A binder for this site on the FAD-binding FR-type domain-containing protein from an Actinomycetales bacterium had to cover exposed hydrophobic side chains while accommodating the charged and polar groups around them. A helix presented valine, methionine and phenylalanine, a nearby loop mixed tryptophan and leucine with asparagine and threonine, and arginine and lysine side chains added positive charge. The binder was a nanobody of 113 residues.

Target sequence: MTVAASLAITARAAGFIARTKVMFARPVVEIGGIVHEFNWLTTHRFVMRPGPQRITVYFKRKESTGAHATTTIDVLPGETVHLVATLEGKGRFSLKMRRDRMDPRTADRAV

Starting nanobody: QVQLQESGGGLVQAGGSLRLSCAASGNIVSRYNMGWYRQAPGKEREFVAAIYNNGVTDYADSVKGRFTISRDNAKNTVYLQMNSLKPEDTAVYYCASGADEYWGQGTQVTVSS

Computed backbone of the complex, before any changes:
């Protein structure tokens, strides 16, 4: 049985200029071609297939978009990857990732 | 078309309190980000506080702990409770909505020493 993988994403803004942009925009994440609008400042979890996934984060305002940032993550079965997307003062997202680790006994067998 | 109307501004002594209100036309306060900005003479408009459509709040560092943003979805109104006011808080305060970037006309807050 294949155990699903997950992306936990939080979108936030830094500085005064970025906060003004978030006031009038919604964060969006595209996971493997599927588009999800979500909300600033809370963590949202999306279930996905394990394996390499292209993740694009941007903001949407009316009919326009901006600050596209793309990364590829390879998510193991049962893994949750945590992504923090920060909209910077120059209008670009920076992406930081953190992984939840598998069982330490499983992780140690390669030693 | 969305309209935003601020009220509750005025003259107050330092250390005092004021409560600003922003009444919105249409059912937007629960659906869109709402917030308060301010502009002092000769300065750029600056962020004060926001309440996001999911209910999460955010504050400028200069007002954190003194100001509280809140909303009443049934009245379609956003509030800014301003406590421990300082002369530096003197500005025109604007309500803003993320529904197509609407702004109110502003209400003057003057804090005397």
């Amino acid at each position: 049985m294949t155990v699903a993988a997950s992306l936990a994403i939080t979108a936030r803004a830094a500085g005064f200029i970025a906060r003004t942009k978030v006031m009038f925009a919604r964060p969006v994440v595209e996971i493997g071609g599927i588009v999800h609008e979500f909300n600033w400042l809370t963590t949202h979890r999306f279930v996905m297939r394990p394996g390499p996934q292209r993740i694009t984060v941007y903001f949407k305002r009316k009919e326009s978009t901006g600050a596209h940032a793309t990364t590829t993550i390879d998510v193991l079965p049962g893994e949750t990857v945590h992504l923090v997307a920060t909209l910077e003062g120059k209008g670009r997202f920076s992406l930081k990732m953190r992984r939840d680790r598998m069982d330490p006994r499983t992780a140690d067998r390669a030693v | 078309q969305v309209q935003l109307q601020e009220s509750g501004g005025g003259l107050v002594q330092a250390g005092g309190s004021l409560r600003l209100s922003c009444a919105a036309s249409g059912n937007i306060v629960s659906r869109y980000n709402m917030g308060w900005y301010r502009q002092a003479p000769g300065k750029e408009r600056e962020f004060v506080a926001a309440i996001y459509n999911n209910g999460v709040t955010d504050y400028a560092d200069s007002v954190k702990g003194r100001f509280t943003i809140s909303r009443d979805n049934a009245k379609n109104t956003v509030y800014l409770q301003m406590n421990s006011l300082k002369p530096e808080d003197t500005a025109v305060y604007y309500c803003a909505s993320g529904a197509d970037e609407y702004w109110g006309q502003g209400t003057q807050v003057t804090v005397s020493s």

All structures and outcomes described here were computed predictions, not measurements. Residues were numbered sequentially along each chain, without an antibody numbering scheme.

In the starting model, the nanobody met the target helix through Asn33 in CDR1, Tyr52 in CDR2, Ala96 in CDR3 and the framework residues Tyr37, Phe47 and Trp103. CDR2 also reached the target loop running from Asn39 to Thr42. Binder Asp58 and Glu101 formed salt bridges with target Arg19 and Arg61, respectively. Each variant was made from, and compared with, the best design so far, called the reference.

Predicted engagement of the target by the D100T variant persisted essentially unchanged, and the reference was kept. Asp100, in CDR3, had rested against target Lys62, whereas the threonine could not be placed reliably. The negative charge at this position appeared to contribute little.

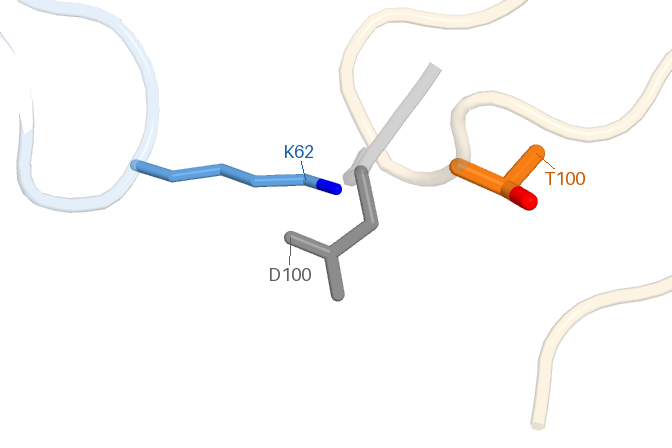
D100T is overlaid on the reference pose near target Lys62, with the old side chain gray, the new one orange and the target residue blue. In every panel, a dashed line is a polar contact in that particular model; some don't hold up in repeat predictions, and the text doesn't count them.

Due to G35R and N53H together, the modelled interaction was undermined, and neither swap was kept. Gly35 in CDR1 had only grazed target Met23, while Asn53 in CDR2 had hydrogen-bonded to target Asn39. Neither replacement had a dependable position. Arginine may have been too large for a glycine site, but its effect could not be separated from that of the histidine.

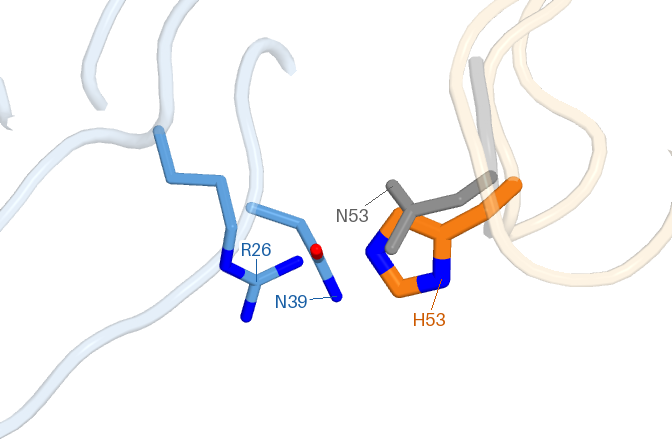
N53H is overlaid on the reference pose beside target Arg26 and Asn39.

Were the binder to take on Y52H and D58M, the predicted result would be a loss of binding, so the pair was dropped. In CDR2, Tyr52 had lain against target Val22, and Asp58 had paired with target Arg19. The new contacts were uncertain. A smaller, more polar ring and the removal of a complementary charge were both plausible costs.

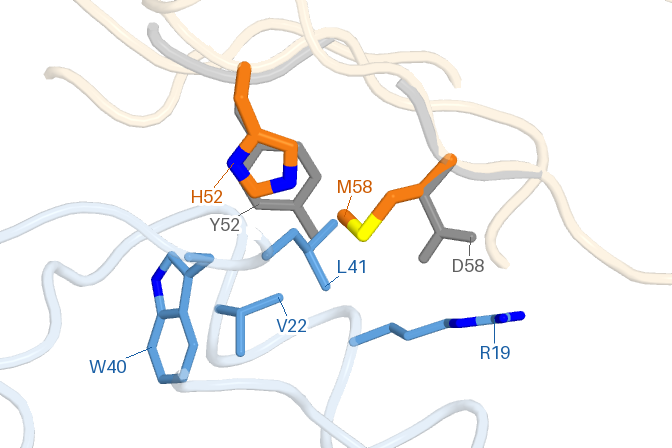
Y52H and D58M are overlaid on the reference pose with target Arg19, Val22, Trp40 and Leu41.

The computed outcome of G35T for engagement of the target was a loss, and glycine stayed. The threonine's placement was unresolved. Since binder Gly35 sat just within reach of target Met23, even a modest branched side chain may have crowded the helix or disturbed the nanobody's own backbone.

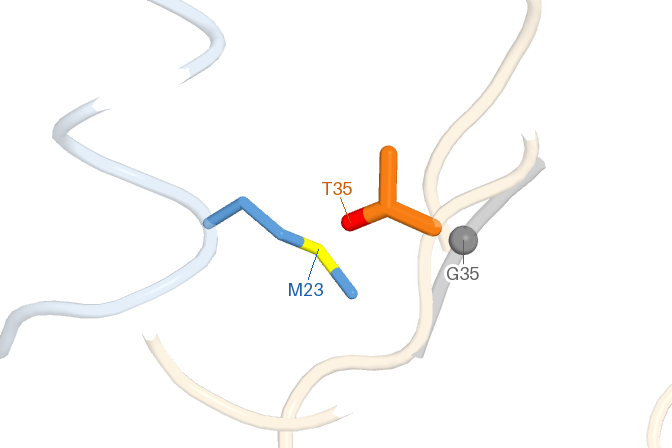
G35T is overlaid on the reference pose next to target Met23.

Predicted engagement by the N33M variant intensified greatly, and it became the reference. Asn33 in CDR1 had touched target Met23 and hydrogen-bonded to the backbone of Val22 and Met23. Methionine gave up those bonds and nestled against both residues, suggesting that a flexible nonpolar chain suited this greasy patch better than an amide. Elsewhere, binder Tyr32 came to rest on target Arg26, binder Tyr37 gained a hydrogen bond to target Thr20, and binder Asn53 settled against target Asn39.

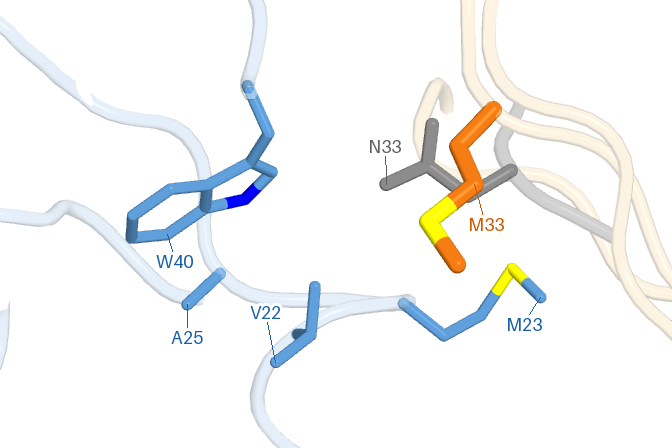
N33M is shown with target Val22, Met23, Ala25 and Trp40.

Due to Y52G, the modelled interaction was severely undermined, and the swap was discarded. In the new reference, binder Tyr52 spanned target Val22, Trp40 and Leu41, joining the helix patch to the loop patch. The variant's geometry was uncertain, but glycine had no side chain with which to fill that space.

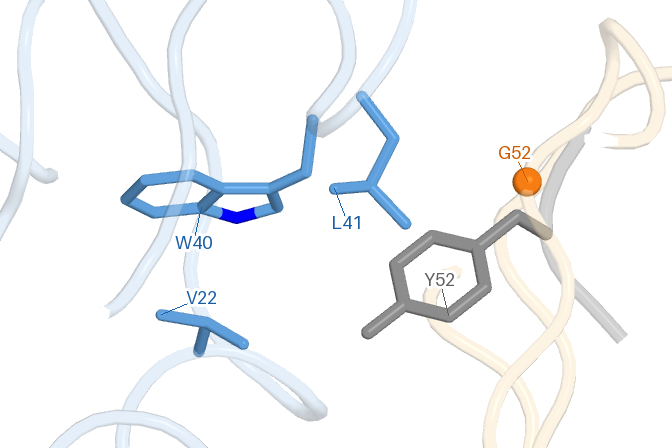
Y52G is shown with target Val22, Trp40 and Leu41.

When the binder took on N53T and Y59D, the result was an improvement in predicted binding, and both CDR2 swaps entered the reference. Thr53 preserved the contact with target Asn39 and added a hydrogen bond to target Thr42, a reasonable fit for a small hydroxyl side chain beside a polar loop. Binder Tyr59 had made a backbone hydrogen bond to target Arg19, which Asp59 only brushed. The contacts made threonine an appealing explanation, but neither swap was tested alone.

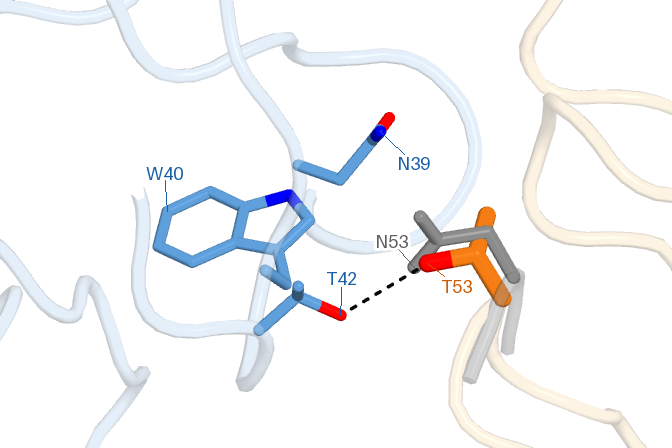
N53T is shown with target Asn39, Trp40 and Thr42.

The outcome of G35I with Y52F was a large loss of predicted engagement, and the reference stood. Isoleucine added branched bulk near target Met23, while phenylalanine removed the hydroxyl from the ring that had covered target Val22, Trp40 and Leu41. Neither could be located with confidence. Because a swap at binder position 35 had already been costly alone, this pair did not establish whether the hydroxyl mattered.

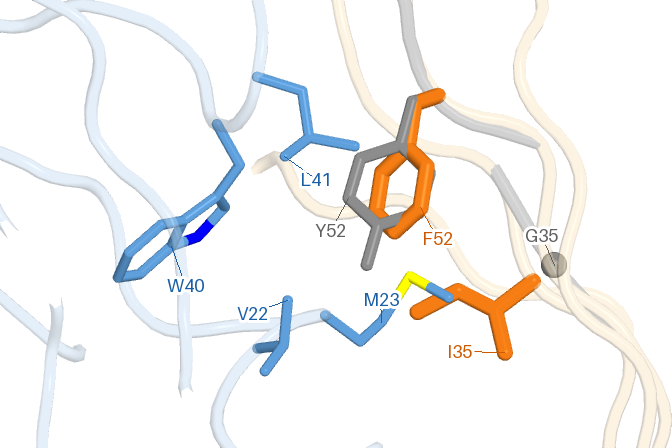
G35I and Y52F are overlaid on the reference pose with target Val22, Met23, Trp40 and Leu41.

Modelled engagement by the Y52W variant waned sharply, so tyrosine was retained. No trustworthy arrangement emerged for the indole among target Val22, Trp40 and Leu41. Aromatic character alone was evidently insufficient, perhaps because the fused rings were too broad for the space that tyrosine occupied.

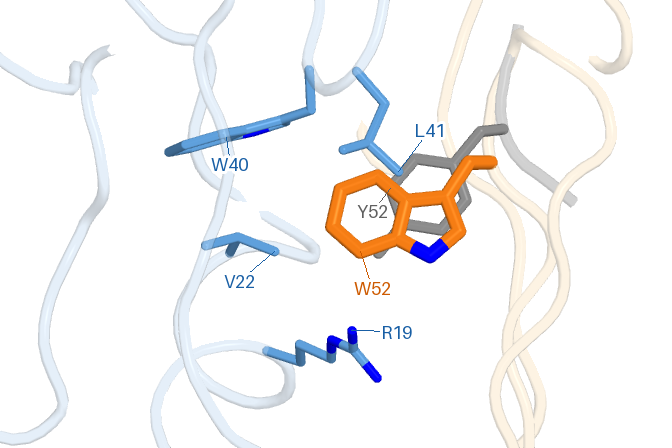
Y52W is shown with target Arg19, Val22, Trp40 and Leu41.

Due to Y52K, the predicted interaction was badly undermined, and the variant was set aside. Lysine replaced a flat ring with a flexible, charged chain whose position remained unclear. The hydrophobic side chains of target Val22, Trp40 and Leu41 probably offered little compensation for burying that charge.

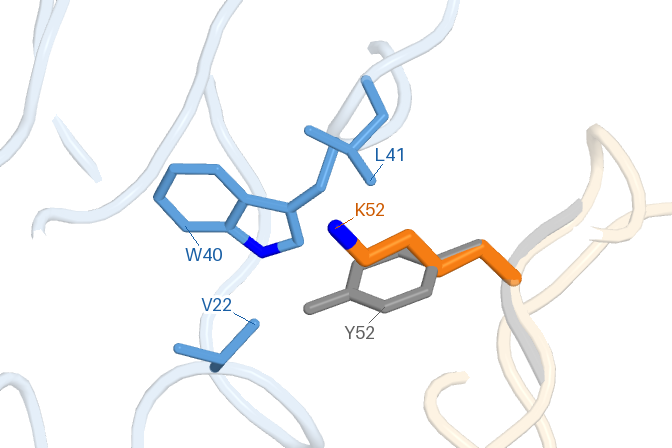
Y52K is overlaid on the reference pose with target Val22, Trp40 and Leu41.

Were the binder to take on G35K and A96S, the expected result would be a large loss of binding, and neither was adopted. Binder Gly35 had skimmed target Met23, and Ala96 in CDR3 had fitted against target Met23 and Phe24. The model left both replacements poorly defined. Each added size and polarity beside the hydrophobic face of the helix, so either could have contributed.

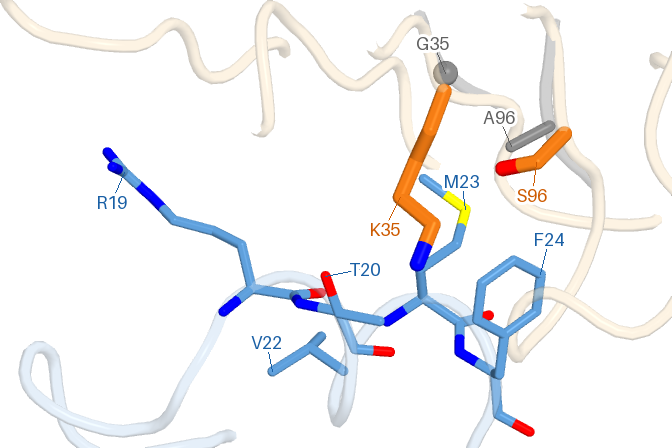
G35K and A96S are overlaid on the reference pose with target Arg19, Thr20, Val22, Met23 and Phe24.

The computed outcome of M33N with T53N was a large loss of engagement, leaving the reference in place. These swaps restored the starting asparagines while retaining binder Asp59. They removed the methionine that covered target Val22 and Met23 and the threonine that bonded to target Thr42, and neither asparagine was placed securely. The result agreed with the earlier gains and suggested that Asp59 could not sustain them alone.

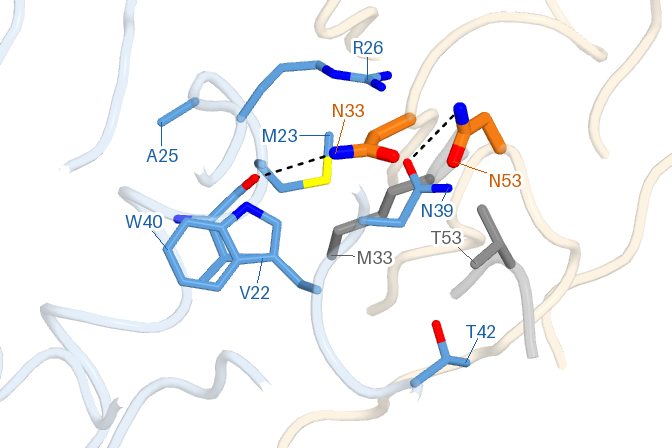
M33N and T53N are shown with target residues including Val22, Met23, Asn39 and Thr42.

Predicted engagement by the variant carrying A50Y and Y52K waned steeply, and it was not kept. Ala50 in CDR2 had made only glancing contact with target Met23, while binder Tyr52 had linked the target's helix and loop. The new contacts could not be read reliably. Y52K had been very costly by itself, so the pair showed only that tyrosine at position 50 did not rescue it.

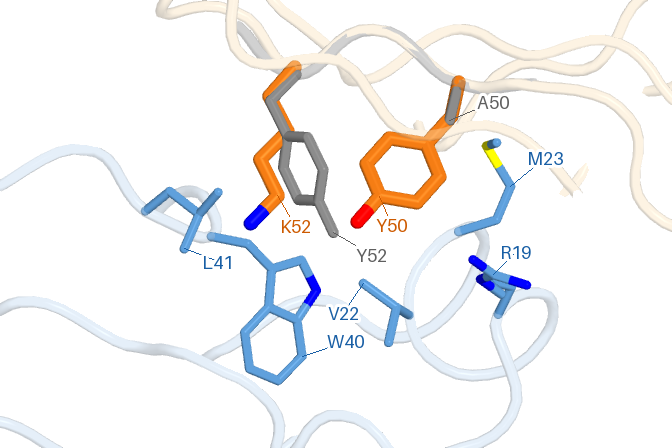
A50Y and Y52K are overlaid on the reference pose with target Arg19, Val22, Met23, Trp40 and Leu41.

Due to Y52I, the computed interaction was greatly weakened, and tyrosine again stayed. Isoleucine was chemically compatible with target Val22, Trp40 and Leu41, yet found no well-defined place among them. Alongside the glycine, tryptophan and lysine results, this suggested a need for tyrosine's particular shape, and possibly its hydroxyl, beyond simple hydrophobicity.

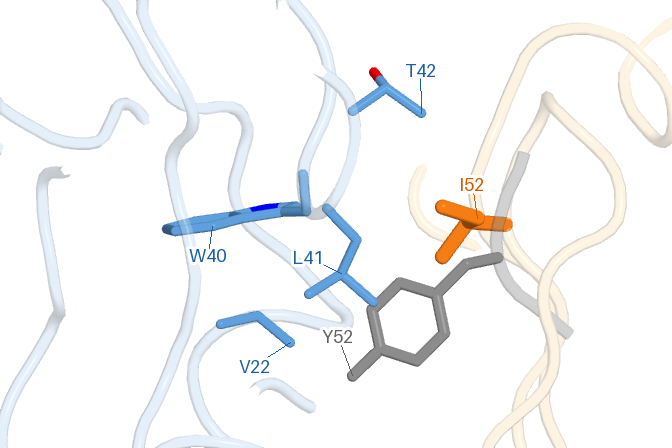
Y52I is shown with target Val22, Trp40, Leu41 and Thr42.

When the binder took on N54L, the result was a large loss of predicted binding, and the swap was rejected. Asn54 in CDR2 had only lightly touched target Leu41 and Thr42, and the leucine's position was uncertain, so the contacts did not explain the loss. One possibility was that asparagine, which adopts turn conformations more readily than leucine, supported the shape of CDR2.

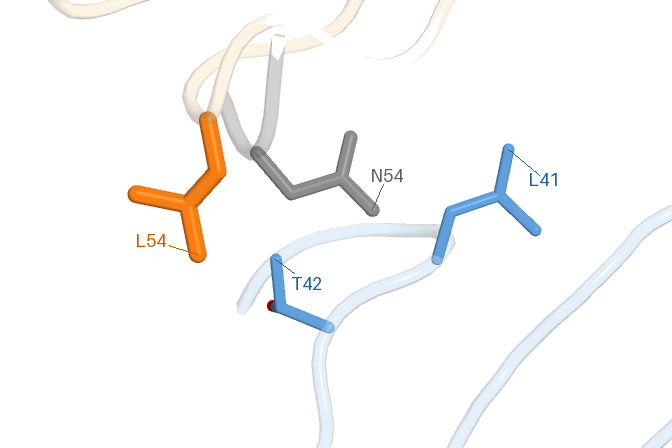
N54L is shown with target Leu41 and Thr42.

The outcome of T53E for modelled engagement was no appreciable change, and the reference kept threonine. Like Thr53, the glutamate lay against target Asn39 and hydrogen-bonded to target Thr42. This binder position appeared to tolerate extra length and a negative charge when those contacts were preserved.

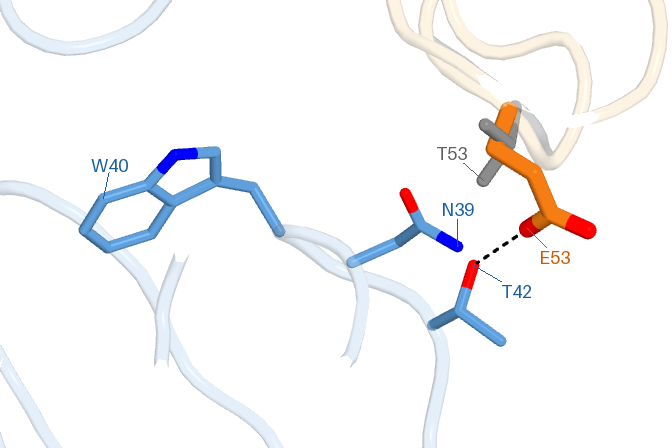
T53E is shown with target Asn39, Trp40 and Thr42.

Predicted engagement by the variant combining Y32Q and S97G waned, and both swaps were dropped. Tyr32 in CDR1 had leaned on target Arg26, which glutamine scarcely reached. Position 97 in CDR3 stayed at the margin of target Met23 and Phe24. The framework contacts also shifted: binder Tyr37 lost its hydrogen bond and packing with target Thr20 and met Phe24, while binder Phe47 left target Arg19 for Phe16 and Met23. Losing the ring beside arginine or loosening CDR3 with glycine could have altered how the nanobody sat on the helix.

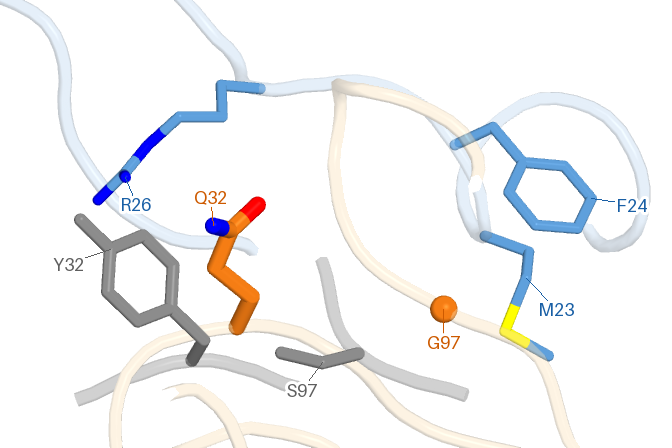
Y32Q and S97G are shown with target Met23, Phe24 and Arg26.

Due to D58F, the predicted interaction was heavily undermined, and aspartate was retained. Phenylalanine still lay alongside target Arg19 but could not reproduce the salt bridge made by binder Asp58. The hydrogen bond from binder Tyr37 to target Thr20 also disappeared, as did the packing of binder Tyr52 with target Val22 and of binder Ala96 with target Met23. The charge pair therefore seemed to help align the wider interface.

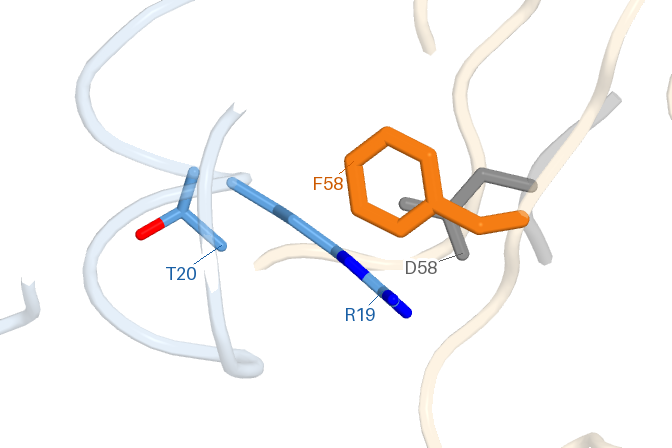
D58F is shown with target Arg19 and Thr20.

The best design overall carried N33M, N53T and Y59D. It was predicted to bind far better than the starting nanobody, and its interface was modelled with confidence.

Final nanobody: QVQLQESGGGLVQAGGSLRLSCAASGNIVSRYMMGWYRQAPGKEREFVAAIYTNGVTDDADSVKGRFTISRDNAKNTVYLQMNSLKPEDTAVYYCASGADEYWGQGTQVTVSS

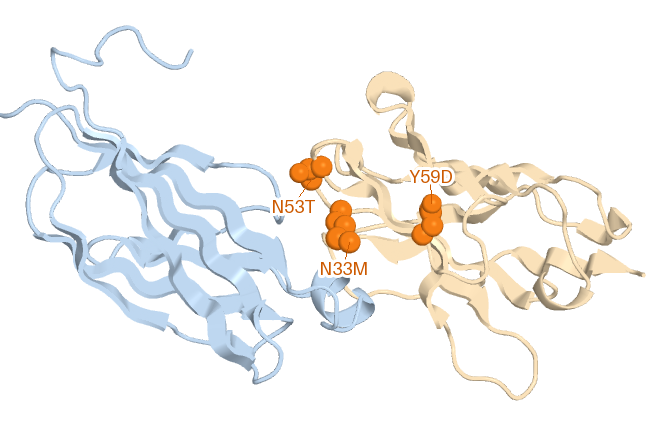
The whole final complex is shown with the target pale blue, the binder pale orange and the side chains changed by N33M, N53T and Y59D as orange spheres.

Taken together, the predictions favored a closely fitted hydrophobic center with polar partners around it. At the center, they favored methionine at binder position 33 over target Val22 and Met23, and tyrosine at position 52 across target Val22, Trp40 and Leu41. Binder Ala96 and Trp103 covered target Phe24, and binder Val56 met target Leu41, although none of these was varied alone. Around the center, the preferred arrangement was aspartate at binder position 58 for target Arg19, and threonine or glutamate at position 53 to hydrogen-bond with target Thr42. Binder Tyr32, Tyr37, Phe47 and Glu101 completed the modelled interface at target Arg26, Thr20, Arg19 and Arg61, respectively, with their individual contributions untested.

The predictions argued against replacing binder Tyr52, whether with a smaller, larger, aliphatic or charged residue, and against putting hydrophobic side chains in place of Asp58 or Asn54. They also favored leaving Gly35 alone, since every variant that added a side chain there fared worse, although only threonine was tried by itself.